Scientist: The target is gamma-glutamylcyclotransferase from Pseudomonadota: MAQHLFVYGTLMSGAGHRMGARLQREARLVGLARIKGRLYDLGAYPALVETGPADGDVHGEVFELIDPSRSLRWLDAYEGIVPGREAHSEYARVERTVRLEDGRELTAWVYIYRAPVHGRPIIESGRWLSRPRFQSIHRRGGVQSQPS

The starting minibinder is: MSERDEEEILREFREMLRAFQSYFERQARALEDTDDEDEIDDAMDFLLENLNEYARFLDEELPSVSESFREKLRQLLYQLRRAARDAFDDEAQ

Modelled complex:
Amino acid sequence: MAQHLFVYGTLMSGAGHRMGARLQREARLVGLARIKGRLYDLGAYPALVETGPADGDVHGEVFELIDPSRSLRWLDAYEGIVPGREAHSEYARVERTVRLEDGRELTAWVYIYRAPVHGRPIIESGRWLSRPRFQSIHRRGGVQSQPS
Amino acid sequence: MSERDEEEILREFREMLRAFQSYFERQARALEDTDDEDEIDDAMDFLLENLNEYARFLDEELPSVSESFREKLRQLLYQLRRAARDAFDDEAQ
Repeated sequence: MAQHLFVYGTLMSGAGHRMGARLQREARLVGLARIKGRLYDLGAYPALVETGPADGDVHGEVFELIDPSRSLRWLDAYEGIVPGREAHSEYARVERTVRLEDGRELTAWVYIYRAPVHGRPIIESGRWLSRPRFQSIHRRGGVQSQPS
Repeated sequence: MSERDEEEILREFREMLRAFQSYFERQARALEDTDDEDEIDDAMDFLLENLNEYARFLDEELPSVSESFREKLRQLLYQLRRAARDAFDDEAQ
């Protein structure tokens, strides 16, 4: 079982999401990395799709999981993987070779998007965190709001 | 099973999804002031695991519906999973 996880979206250390912070409590950041693929914008989170040899680079981070069995359980739920029903899950968890910026290659777990992406925008840069931020932490006026 | 039964199952499925969304929005509000990370993690795990179990219901209890109709229901479940993540995970920069 691979001990490493490659993340490219909401779980990245710089994304500011609660579950990314959870991952950081349970894993060690190894470094920046890339994988061959195509990145689509689903609005709230990205989709990594593998289309063929002409795929560009998708940029992300590699984490070393301290307890893979524990962390992958909640990561799978977070990514919508239903045990025993993987063919109907939004993402699939697979092992892939990723390249660190220092040139090393690792085998890591990766969540590959399995639902249709027809009509969704491509993130040409392959970088989820380079997207313009459109929302602030404060909603409308001076009222502190809850997440919607 | 009749066509009337299928329409009734759809209506009940949509009502269950609305009730579930209302439930997890209330849970997210109830936890707004806590800083207990384990409590928040457990609440999110519970909600996501239960939402993912509705995928089992869709496949096991609605075998006679068309694949296009089943795919529409899957998209509703993906939308609800997104809403659950936004309610608990939306503390973005």

All structures and effects here are computed, not measured by experiment.

Does the binder attach to the target better after L48F?

Colleague: Yes, it is predicted to attach better. On the binder's second helix, leucine and phenylalanine both lie against the target's A77 and Y78, but the broader ring probably covers that patch more fully. The binder's R81 also gains a hydrogen bond to the target's A77 backbone. This mutant becomes the parent.

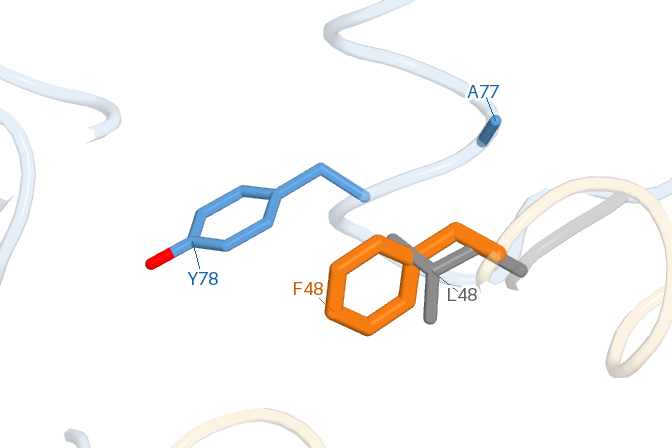
L48F beside the target's A77 and Y78, with the old side chain gray, the new one orange and target residues blue. Each close-up shows one of several predicted models, with close polar atoms joined by dashes; the text counts only contacts that most of the models share.

Scientist: Does R18N disrupt the binder's association with the target?

Colleague: No, predicted association is essentially unaffected. Neither side chain at this first-helix position keeps in contact with the target. The parent stays.

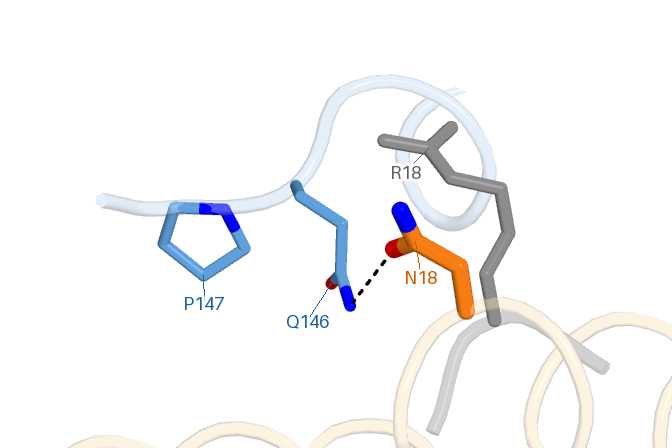
R18N, with the target's Q146 and P147.

Scientist: How would you rate R81G: helps, hurts, or neutral?

Colleague: It hurts predicted binding badly and is dropped. The binder's R81, on the third helix, bonds to the target's A77 backbone and rests against G80. The mutant has no reliable placement on the target. Glycine removes the side chain and may also loosen the helix.

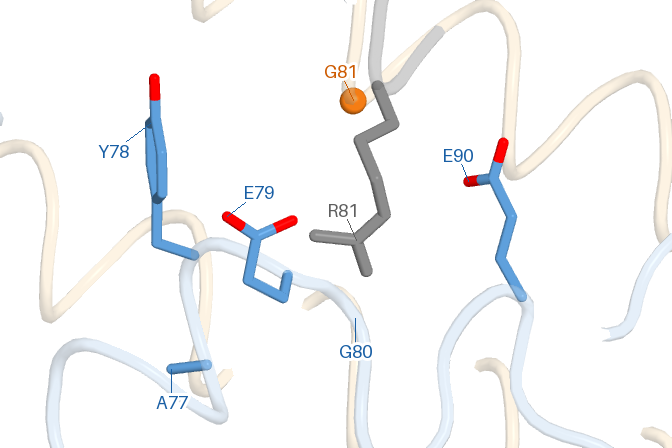
R81G laid onto the parent's pose, with the target's A77, Y78, E79, G80 and E90.

Scientist: Is attachment stronger with E37L?

Colleague: No, it is modelled about as before, so the parent stands. Leucine, on the second helix, still leans against the target's R25 but cannot form glutamate's salt bridge. That pairing seems dispensable, perhaps because the binder's D41 can also engage R25.

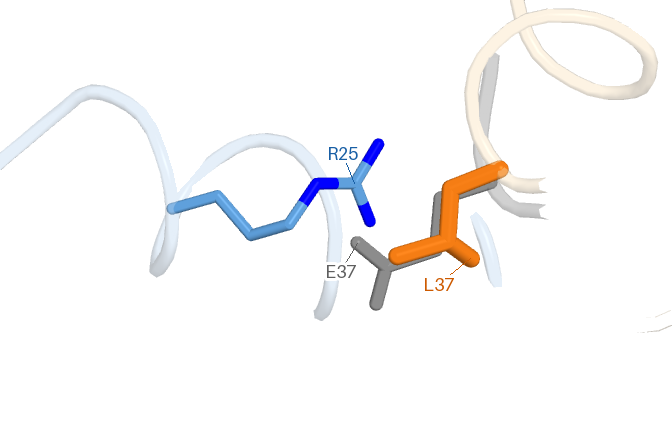
E37L beside the target's R25.

Scientist: Does N52A disturb association?

Colleague: No, the prediction hardly changes, and the edit is left out. Asparagine, on the second helix, sits against the target's G80 and V82, whereas alanine only grazes I81 and V82. The binder's R81 also loses its bond to the target's A77, so neither contact appears essential.

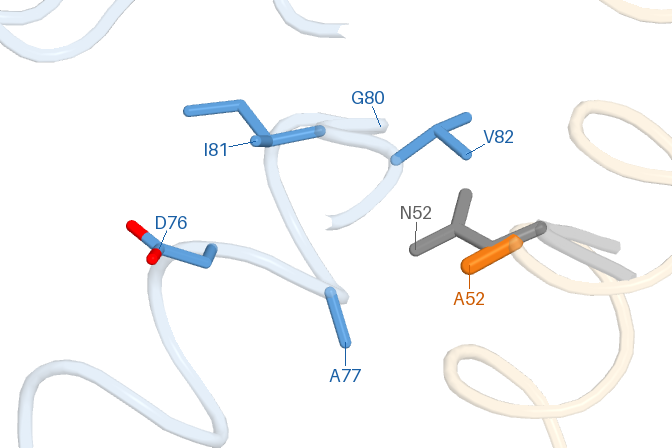
N52A, with the target's D76, A77, G80, I81 and V82.

Scientist: What is your rating for R56E together with E91S?

Colleague: The pair hurts predicted binding severely and is discarded. In the parent, R56 on the second helix touches the target's V82, and E91 in the tail brushes the target's A15 and G16. The mutant finds no convincing pose, and the blame cannot be assigned to either edit alone.

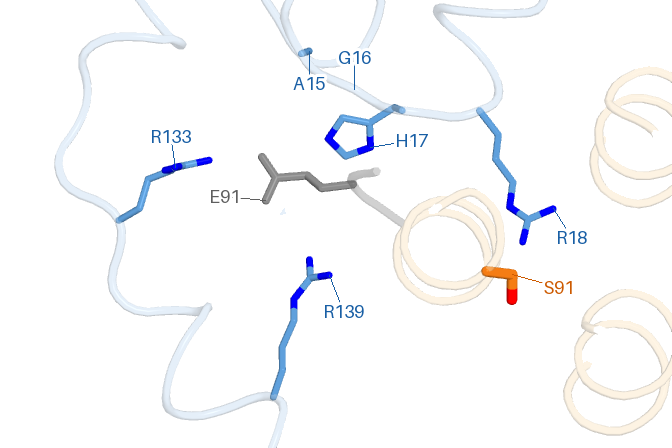
E91S laid onto the parent's pose, with the target's A15, G16, H17, R18 and R133.

Scientist: Does the binder attach better with E60R and D89A?

Colleague: No, the prediction is about as before, and the parent remains. The binder's second-helix position 60 loses its salt bridge to the target's R85. In the tail, D89 hydrogen-bonds to the target's H17, Y78 and the backbone of R18 and M19, while alanine merely skims H17 and R18. The binder's A55 gains contact with the target's R85, but the contacts don't explain why such losses cost so little.

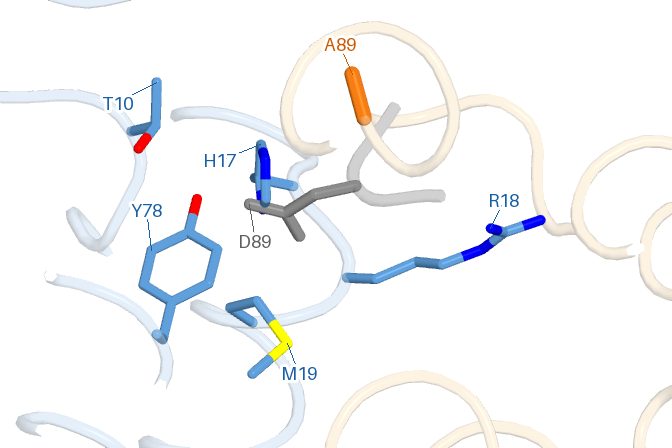
D89A, with the target's T10, H17, R18, M19 and Y78.

Scientist: Do R81W and E91A together disrupt association?

Colleague: Yes, modelled association is weaker, so neither is kept. Tryptophan retains the bond to the target's A77 backbone and touches A77, G80 and V82, and the binder's A91 gains a backbone bond to the target's R18. However, the binder's N52 loses the target's G80 and V82. The bulky ring may crowd it out, though the two edits' effects cannot be separated.

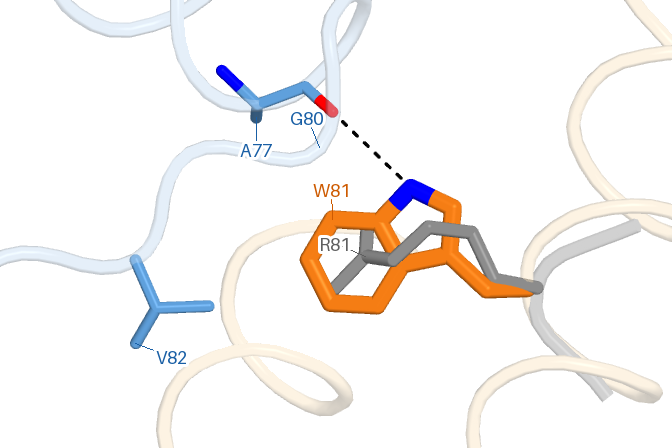
R81W, with the old binder laid onto the new pose and the target's A77, G80 and V82.

Scientist: Does E25V help, hurt, or make no difference?

Colleague: It is computed to be neutral and is not adopted. This first-helix position makes no lasting contact with the target as either glutamate or valine.

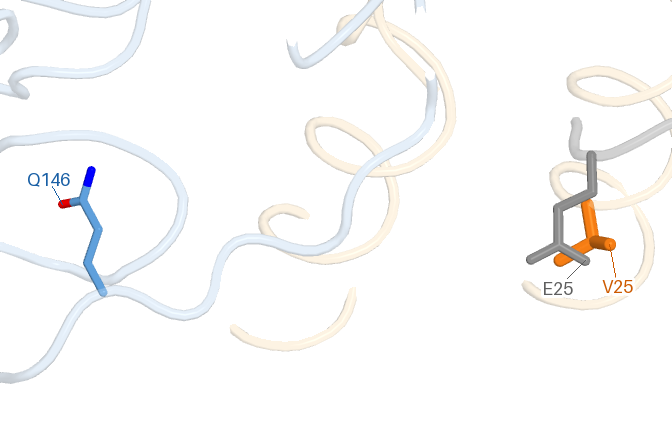
E25V, with the target's Q146.

Scientist: Is the binder better attached after R81Y?

Colleague: No, it is expected to attach less well, and the parent is retained. Tyrosine keeps the contact with the target's G80 but loses the bond to A77. The binder shifts, and its R85 gives up a salt bridge to the target's E79 while rearranging its hydrogen bonds. Taken with glycine and tryptophan, this suggests the site suits arginine's long, flexible, positive side chain.

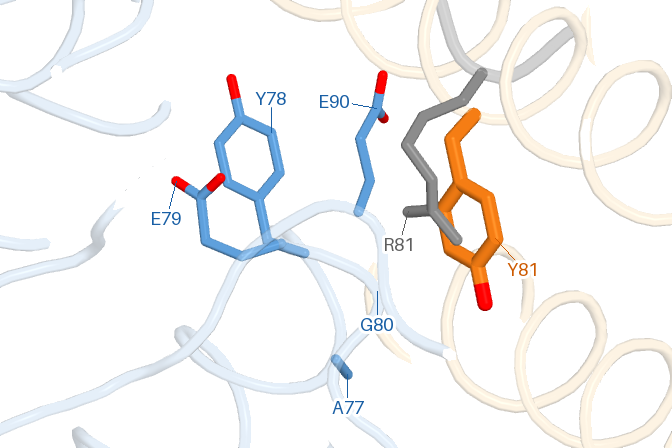
R81Y, with the target's A77, Y78, E79, G80 and E90.

Scientist: Does A92V interfere with association?

Colleague: No, association looks unaffected in the prediction, so alanine stays. This tail residue just brushes the target's G16, and valine adds only a glancing contact with R18.

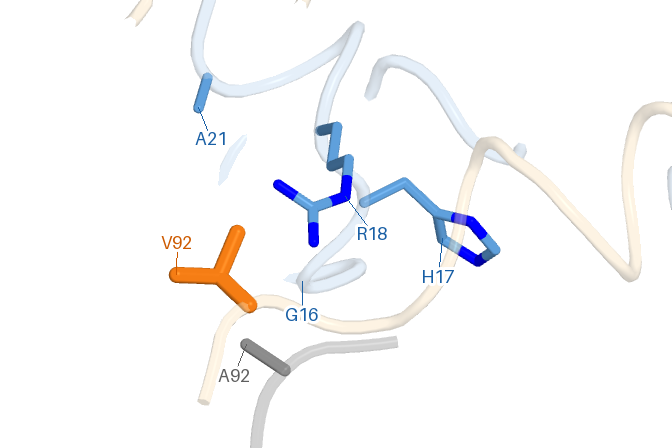
A92V, with the target's G16, H17, R18 and A21.

Scientist: How does D90R rate?

Colleague: It helps predicted binding, and this mutant is the new parent. Aspartate in the tail lightly touches the target's G16, H17 and R18. Arginine instead lies near the target's R131, a like charge, and the binder's D89 loses a backbone bond to the target's H17. These contacts don't account for the gain.

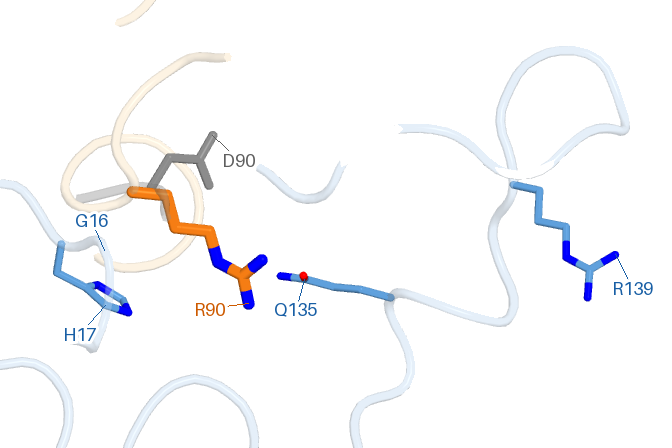
D90R, with the target's G16, H17, Q135 and R139.

Scientist: Does F88E improve attachment?

Colleague: No, predicted attachment is far poorer, and the edit is rejected. At the end of the third helix, the binder's F88 bonds to the target's R18 through its own backbone. Glutamate bonds to R18 too, but the binder's D89 loses its bonds there, and the binder's R85 loses one to the target's T10. The ring may brace this part of the binder in a way a charged side chain cannot.

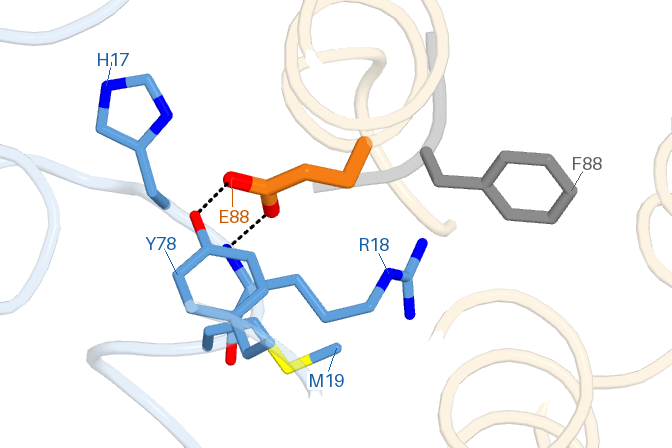
F88E, with the target's H17, R18, M19 and Y78.

Scientist: Is association disrupted by F48L?

Colleague: Yes, it is predicted to weaken, so phenylalanine stays. Both residues touch the target's A77 and Y78. With leucine, the binder's M44 regains the target's Y78, while its N52 loses the target's V82. The reversal supports the idea that the larger ring fits this patch better.

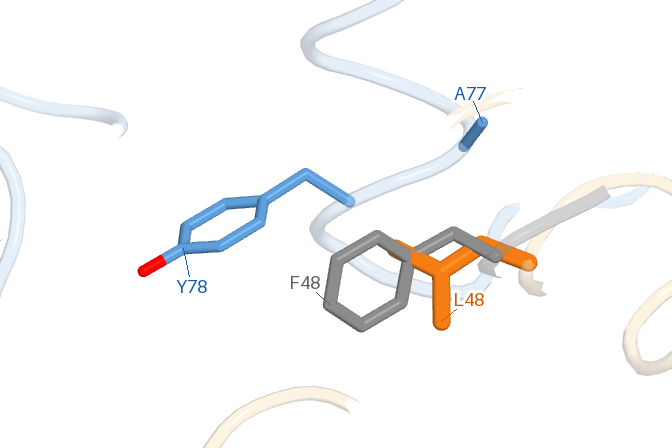
F48L beside the target's A77 and Y78.

Scientist: Is Q93R helpful, harmful, or neutral?

Colleague: Neutral in the prediction, leaving the parent unchanged. The binder's last residue has no persistent contact with the target in either form.

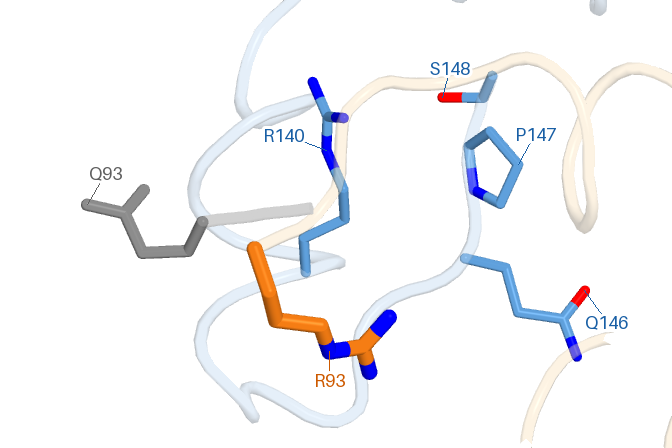
Q93R, with the target's R140, Q146, P147 and S148.

Scientist: Does the binder attach better with R56Y and L77Y?

Colleague: Yes, it is modelled to attach better, and both edits enter the parent. The binder's R56 only skims the target's V82 and P83, whereas tyrosine settles against V82 and R85, as does the binder's A55. A neutral ring plausibly suits a valine and an arginine better than another positive charge does. On the third helix, the binder's position 77 goes from no regular contact to brushing the target's H88. Neither edit can be credited alone.

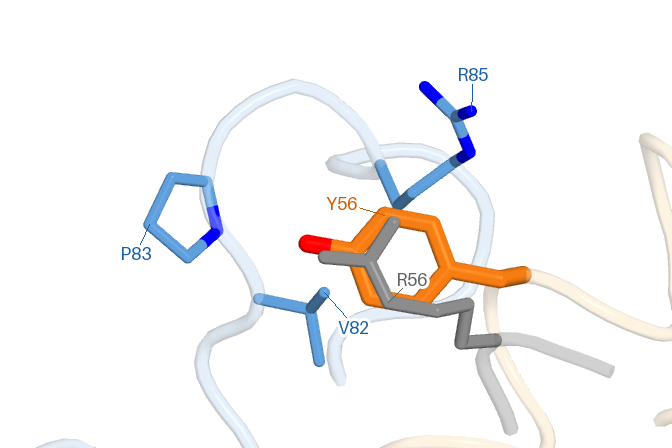
R56Y, with the target's V82, P83 and R85.

Scientist: Does E60D disrupt association?

Colleague: No, predicted association is promoted, and the edit is carried forward. The shorter aspartate keeps the salt bridge to the target's R85 without glutamate's packing against it. Farther away, the binder's D89 gains bonds to the backbone of the target's R18 and M19. The binder may seat a little differently, though the link is uncertain.

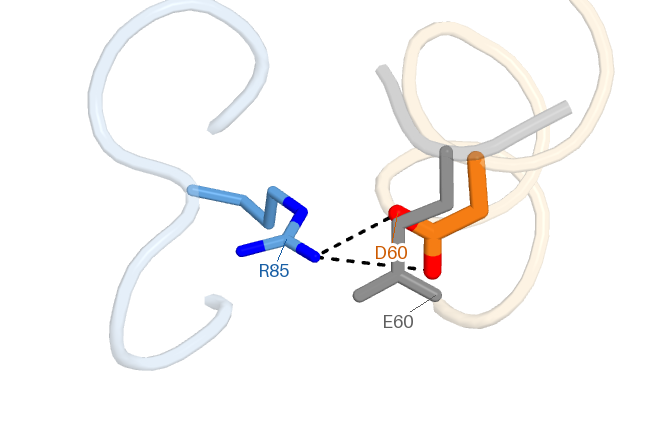
E60D beside the target's R85.

Scientist: How would you rate D41S with R74N?

Colleague: Together they hurt predicted binding greatly, so the parent holds. On the second helix, serine still touches the target's R22 but loses aspartate's salt bridges to R22 and R25. On the third, asparagine trades arginine's hydrogen bonds to the target's A87 and H88 for one to R85. The binder's L58 and D59 also lose interactions with the target's H88. Two separate anchors seem to weaken, and their shares are unknown.

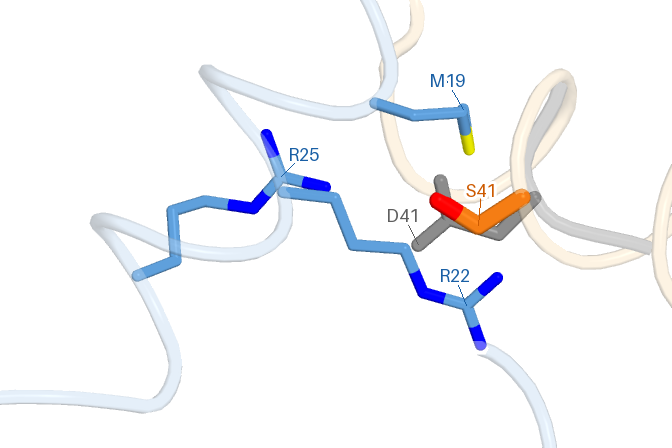
D41S, with the target's M19, R22 and R25.

Scientist: Which design is best overall?

Colleague: The one carrying L48F, R56Y, E60D, L77Y and D90R. It has a confidently modelled interface and is predicted to bind far better than the starting design.

Its sequence is: MSERDEEEILREFREMLRAFQSYFERQARALEDTDDEDEIDDAMDFLFENLNEYAYFLDDELPSVSESFREKLRQLYYQLRRAARDAFDREAQ

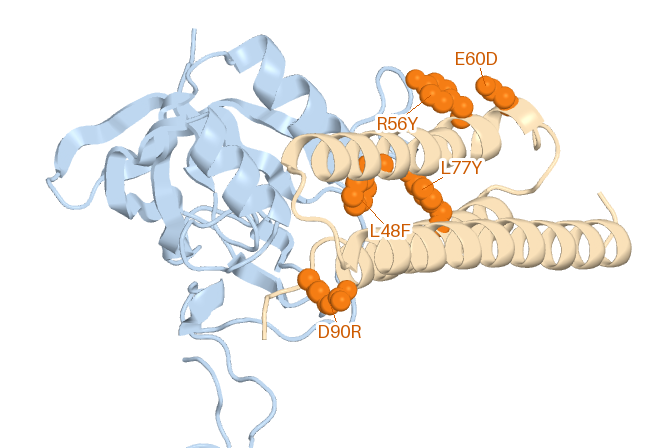
The final complex, with the target pale blue, the binder pale orange and side chains that differ from the start as orange spheres.

Scientist: What does this target want from a binder?

Colleague: The predictions favor a binder that grips with its second and third helices. They favor phenylalanine at 48 against the target's Y78, and arginine at 81, which in the final design bonds to the target's Y78 backbone and pairs with E90. The binder's R85 reaches the target's T10, Y78 and E79, and phenylalanine at 88 may support it.

Around that center, acidic residues at 41 and 45 meet the target's R22, with 41 also reaching R25, while aspartates at 59 and 60 meet the target's R85. Arginine at 74 holds the target's H88, and tyrosine at 56 covers V82 and R85, although 41, 56 and 74 are only changed in pairs. Arginine at 90 is favored for unclear reasons, and the binder's 18, 25, 37, 52, 92 and 93 tolerate the substitutions tried.

The predictions argue against glycine or aromatic rings at 81, glutamate at 88, leucine at 48, combining R56E with E91S, and giving up D41 and R74 together.